An arginine sits in a loop at one side of the binding site, offering a binder both a positive charge and backbone to hydrogen-bond with. It belongs to the target, a phage gp6-like head-tail connector protein from Pseudomonadota.

Target sequence: MTTVTLEEAKLHMRVDHDEEDSYILGLIAAAETHVSMFLGDGLPDPMPAPVKAAVLLLVGDLYENRERQGDRTLTESTAYSMLLAPYRSMAVL

Starting nanobody: QVQLVESGGRLVQTGGSLRLSCAASGDLSGVQLLGWFRQAPGKEREFVAAILTRDDGPYYADSVAGRFTISRDNAKNTVALQMNSLKPEDTAIYYCAALVRDSRGYYEDYWGQGTQVTVSS

Predicted structure:
Amino acid sequence: MTTVTLEEAKLHMRVDHDEEDSYILGLIAAAETHVSMFLGDGLPDPMPAPVKAAVLLLVGDLYENRERQGDRTLTESTAYSMLLAPYRSMAVL
Amino acid sequence: QVQLVESGGRLVQTGGSLRLSCAASGDLSGVQLLGWFRQAPGKEREFVAAILTRDDGPYYADSVAGRFTISRDNAKNTVALQMNSLKPEDTAIYYCAALVRDSRGYYEDYWGQGTQVTVSS
Repeated sequence: MTTVTLEEAKLHMRVDHDEEDSYILGLIAAAETHVSMFLGDGLPDPMPAPVKAAVLLLVGDLYENRERQGDRTLTESTAYSMLLAPYRSMAVL
Repeated sequence: QVQLVESGGRLVQTGGSLRLSCAASGDLSGVQLLGWFRQAPGKEREFVAAILTRDDGPYYADSVAGRFTISRDNAKNTVALQMNSLKPEDTAIYYCAALVRDSRGYYEDYWGQGTQVTVSS
């Protein structure tokens, strides 16, 4: 189960149909897993707003950018990283 | 290229209020996040508040939730931060920032020069 809901993700991506619901659910799960691994100790519960913002940005990135590129990815952004920094485990530093 | 100019930082007393403004210009297509970060002396820069442009919803750091309000005026390409119930620990340089995804899918951060906010006891 994901903390970010399908409806929140669809709102963020501006999707107004149900044809991709299963795909989007997969992207949410992948994004939450990626953020969880970045933080090191799993996702905080309840999810803080900055963590939710980071997950939504990543879901949008995965939805829009299906061909991976090398440098200058979302997860390399300083602004993105600062959303997550207060929640990172010391073990991942 | 995006250019960001902050204004409004000044000295205020504990419990006071202050409104910061950020004017954004240049190529604003692709902005994903527009908001505020801050850096206190001797500390790392930290997130304060932002709007995710795709869903238009505000997001706040736990330390400021309920005291600060972010708003955006799309017609003027500005974002404002209303800061109420200010505390000495809010003392910092406040930076406006934009996270931009270009048409090729590459990301870039843009930062303003900063505006000093000082909260006296």

That arginine is the target's R72; numbering runs sequentially along each chain, not by an antibody scheme. Every structure and change in binding here is predicted rather than measured. Each mutant is made from, and compared with, the baseline, the best design so far.

## L52Y in CDR2

The binder's L52 rests against the target's H12, A53 and L57. Is there room for L52Y? This mutant is far less likely to bind, by the model, and finds no reliable placement. The tyrosine ring is probably too bulky for the space leucine fills.

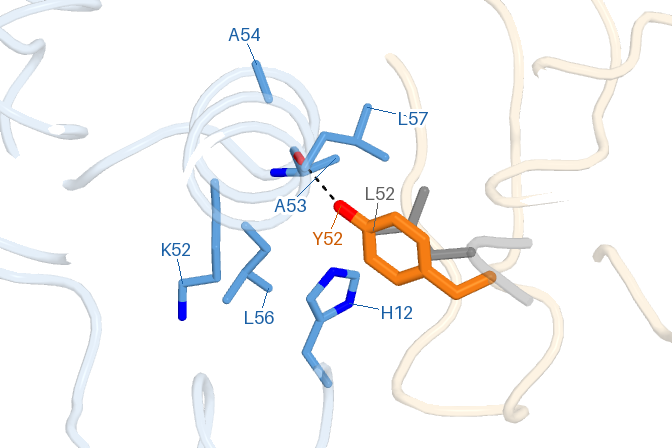
L52Y, with the old side chain gray, the new one orange, and target residues including H12, A53 and L57 blue. The close-ups each come from a single predicted structure, whose polar contacts are dashed; the text goes by what most predictions agree on, which may be fewer bonds.

## Y106N with E108D

In CDR3, Y106 touches the target's Q69 and R72, while E108 forms a salt bridge with R72. What do Y106N and E108D do? The pair is predicted to be helpful and enters the baseline. D108 keeps the bridge, and N106 hydrogen-bonds to the target backbone at D71 and R72. Those bonds may explain the gain, though neither replacement is tested alone.

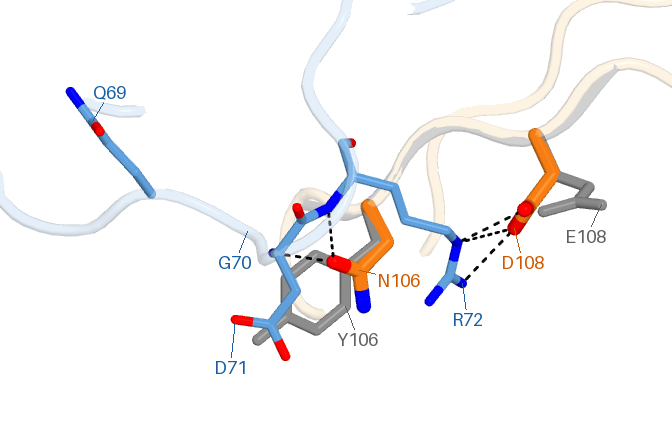
Y106N and E108D beside target Q69, G70, D71 and R72.

## D55H with L99W

The binder's D55 hydrogen-bonds to target H12, and its L99 only grazes target L57, L74 and S77. Can the larger rings of D55H and L99W add contact? Together they are predicted to be very harmful. No dependable complex emerges; crowding by either ring is a possible cause.

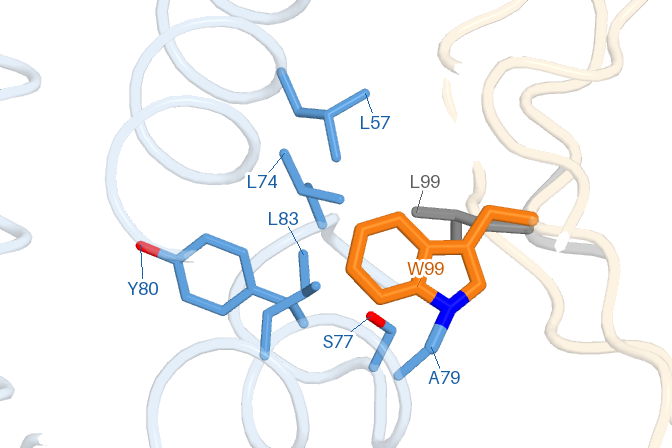
L99W near target L57, L74 and S77.

## R54I with Y107R

The binder's R54 touches target H12 and pairs with E64; its Y107 hydrogen-bonds to target D61 and lies against T73 and L74. How do R54I and Y107R fare? By the model, binding is much less likely, and the arrangement becomes uncertain. Losing the aromatic ring could be responsible, as could the branched isoleucine.

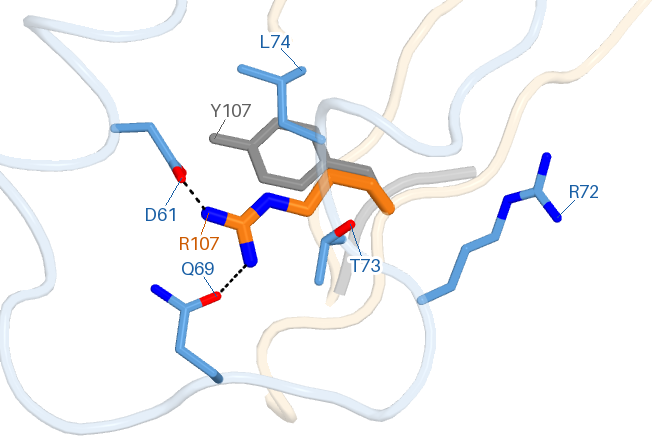
Y107R near target D61, R72, T73 and L74.

## Y59T with N106M

The binder's Y59 covers target A49, K52, A53 and L56, while its N106 bonds to the loop backbone. What follows from Y59T and N106M? The mutant is less likely to bind, by the model. Threonine picks up target P50 but misses K52 and L56, and methionine loses the backbone bonds. Either loss may outweigh the salt bridges gained elsewhere.

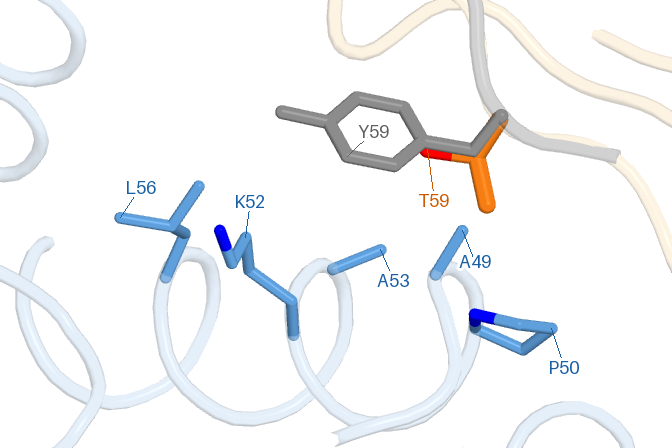
Y59T beside target A49, P50, K52, A53 and L56.

## Y59R in CDR2

Can Y59R cover tyrosine's patch on the target, from A49 to L56, with a long side chain? The replacement is predicted to be very harmful. The nanobody docks differently, with R59 at target P86 and Y87. A flexible, charged side chain seems a poor substitute for a ring on that largely nonpolar patch.

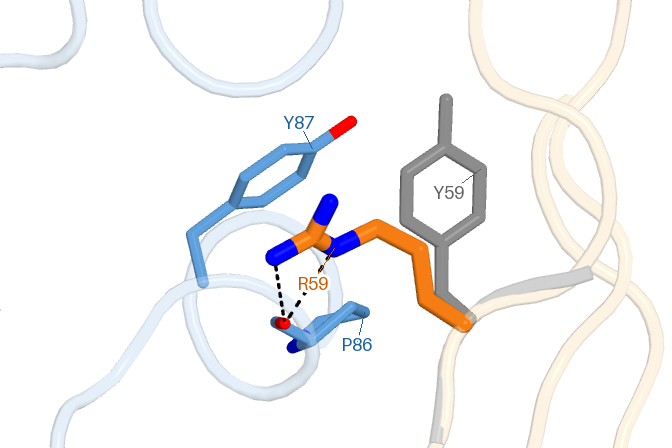
Y59R near target P86 and Y87, with the old binder laid onto the new pose.

## D109H in CDR3

The binder's D109 hydrogen-bonds to target S77 and the backbone of T78 and A79. Can D109H do the same job? Binding becomes far less likely, by the model. Of those bonds, histidine keeps only the one to A79. Aspartate probably suits this spot because a small, negative side chain can cap the exposed backbone NH groups where a helix begins.

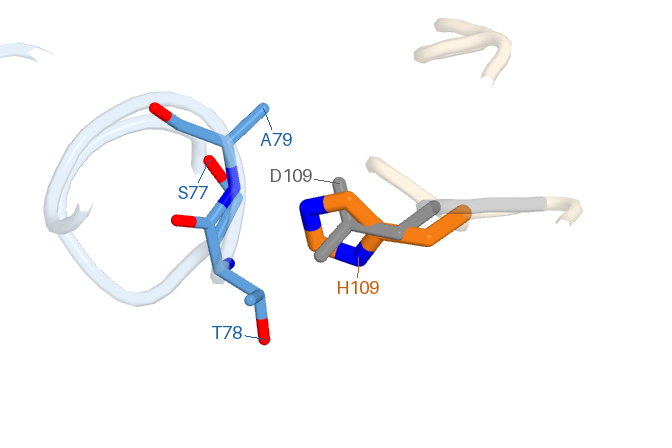
D109H against target S77, T78 and A79.

## R54S in CDR2

The binder's R54 leans on target H12 and forms a salt bridge with E64. What happens when R54S shortens it? The change is predicted to be harmless, with no clear gain, so the baseline stays. Serine hydrogen-bonds to H12 and keeps a backbone bond to target R14, perhaps offsetting the lost bridge.

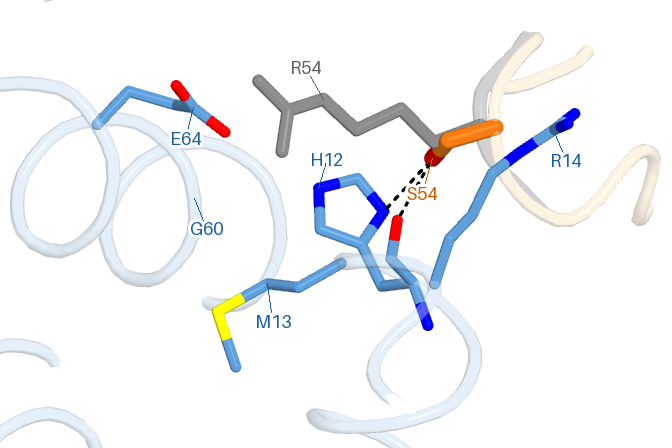
R54S among target H12, R14 and E64.

## R54G in CDR2

What if R54G removes the side chain that reaches target H12 and E64 altogether? This mutant is more likely to bind, by the model, and becomes the baseline. Glycine hardly meets the target, but the binder's D56 takes over from D55 in bonding to H12. Added backbone freedom may let the loop settle more comfortably.

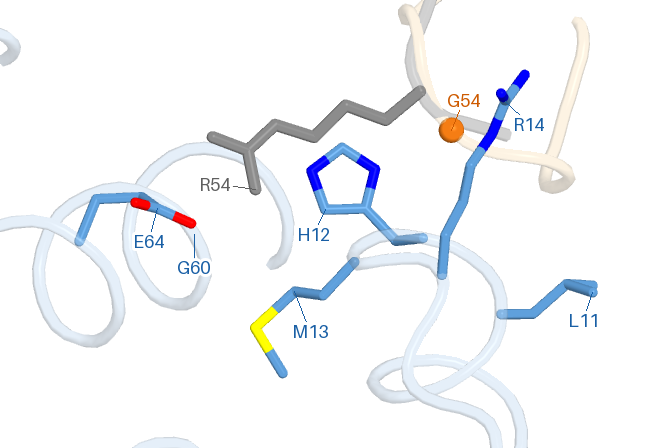
R54G near target L11, H12, R14 and E64.

## D55S in CDR2

The binder's D55 now bonds backbone to backbone with target L11 and forms a salt bridge with R14. Will D55S serve as well? It is predicted to be harmful. Serine merely brushes L11 and H12, and the binder's D56 loses its bond to H12. Aspartate's charge probably helps position this loop.

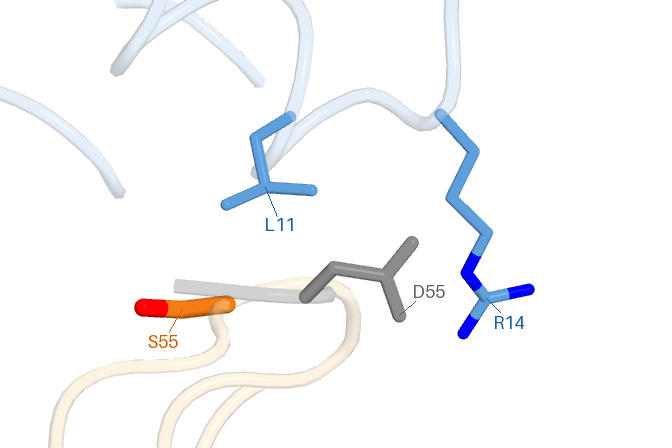
D55S beside target L11 and R14.

## G57L in CDR2

The binder's G57 has no lasting contact with the target. Can G57L matter? By the model, it makes binding more likely, and it is carried forward. The leucine has no lasting contact either, but the binder's L52 gains target L56 and its G54 backbone bonds to R14, while contacts with H12 fade. The effect looks indirect, perhaps through loop shape.

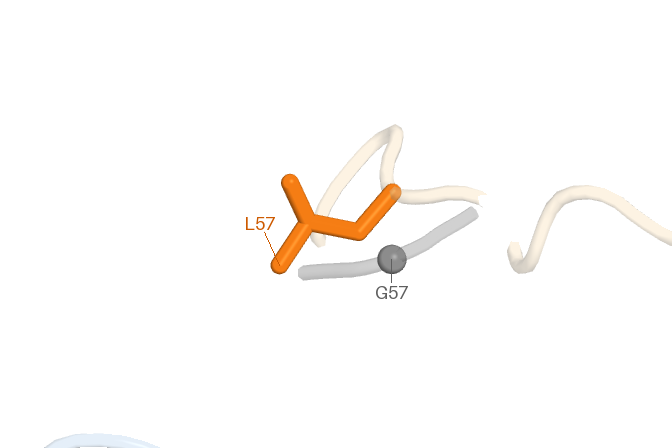
G57L, with no target residue close enough to draw.

## R104L with D109Q

The binder's R104 only skims target G70, whereas its D109 bonds to S77, T78 and A79. What comes of R104L with D109Q? The combination is predicted to be very harmful. The nanobody shifts, Q109 bonds to target T78 and S81, and framework contacts with A79, M82 and L83 are lost. Disturbing the helix cap is a plausible cause, though R104L may contribute.

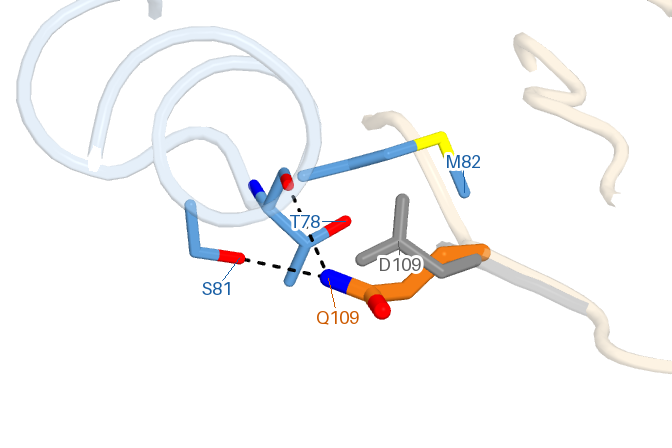
D109Q near target T78, S81 and M82, with the old binder laid onto the new pose.

## R101Y in CDR3

The binder's R101 lies against target E64. Does R101Y change its prospects? The mutant is about as likely to bind, by the model, and is not kept. Tyrosine hydrogen-bonds to target N65 and touches R68, apparently an even trade.

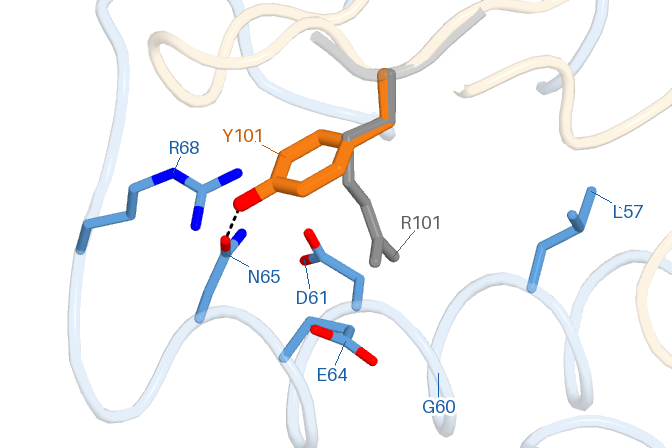
R101Y beside target E64, N65 and R68.

## D55L with Y107W

The binder's D55 now rests on target L11, and its Y107 engages D61, R72, T73 and L74. Do the more hydrophobic D55L and Y107W suit these places? They are predicted to be very harmful together. Yet tryptophan keeps tyrosine's contacts, and leucine adds target E8 and H12. Some contacts vanish elsewhere, including the binder's G54 bond to R14, but they do not readily explain so large a drop.

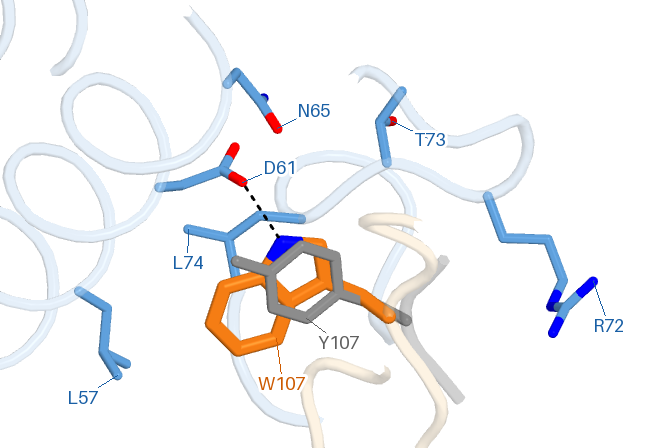
Y107W among target D61, R72, T73 and L74.

## N106E in CDR3

The binder's N106 bonds to the backbone of target D71 and R72. What does a negative charge from N106E bring? It is predicted to be harmless but no better, leaving the baseline unchanged. Glutamate keeps the D71 bond and swaps the other for a salt bridge with R72, which seems to be worth about as much.

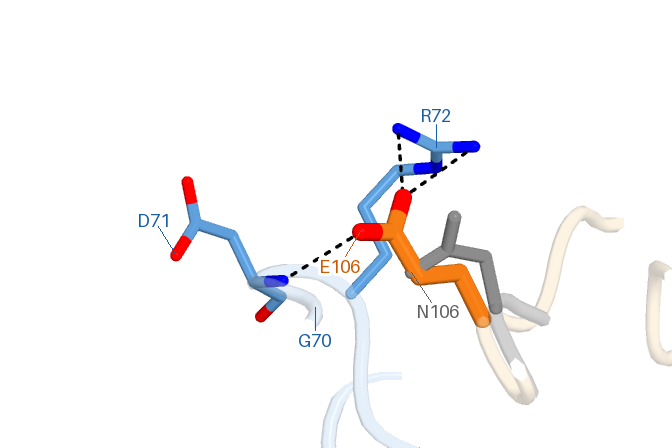
N106E beside target G70, D71 and R72.

## T53Y with G54Q

The binder's T53 and G54 both reach target R14 through backbone hydrogen bonds. Are their side chains free to grow, as in T53Y and G54Q? This mutant is far less likely to bind, by the model. Both bonds survive and Q54 touches target H12, so the contacts leave the result unexplained. Strain in the loop is one possibility.

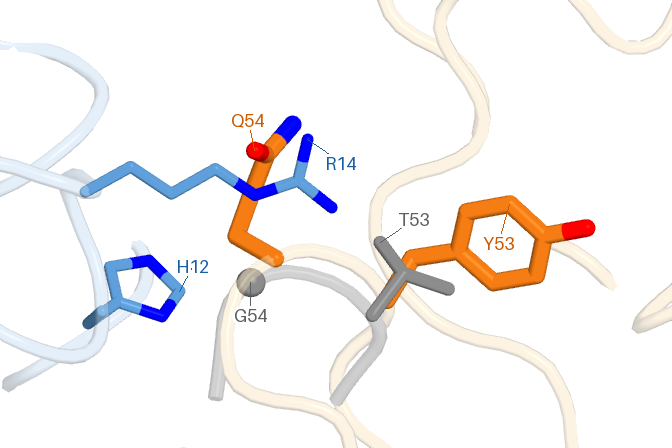
T53Y and G54Q near target H12 and R14.

## What the predictions favor

The best design carries R54G, G57L, Y106N and E108D, and by the model is far more likely to bind than the starting nanobody.

Final sequence: QVQLVESGGRLVQTGGSLRLSCAASGDLSGVQLLGWFRQAPGKEREFVAAILTGDDLPYYADSVAGRFTISRDNAKNTVALQMNSLKPEDTAIYYCAALVRDSRGNYDDYWGQGTQVTVSS

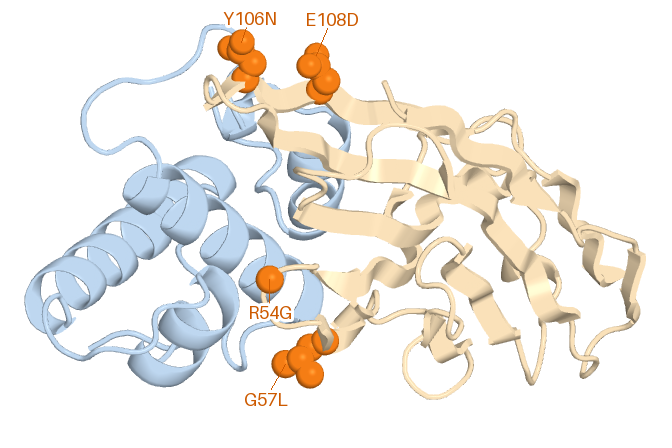
The final complex, with the target pale blue, the binder pale orange and side chains that differ from the start as orange spheres.

On the target's helices, the predictions favor snug nonpolar packing: leucine at binder position 52 and tyrosine at 59. The binder's L33, F37, R45, F47 and W111 cover the patch around target A79, M82 and L83, though none is varied here.

In CDR3, they favor aspartate at 109 for the start of the target helix. The R72 loop is suited by asparagine or glutamate at binder position 106, alongside an acid at 108. Tyrosine at 107 is the safer choice, although its alternatives appear only in pairs.

In CDR2, they favor glycine at 54, aspartate at 55 and leucine at 57, probably in part for the shape these give the loop. They argue against a bulky ring at 52, arginine at 59, histidine at 109, and enlarging 53 and 54 together.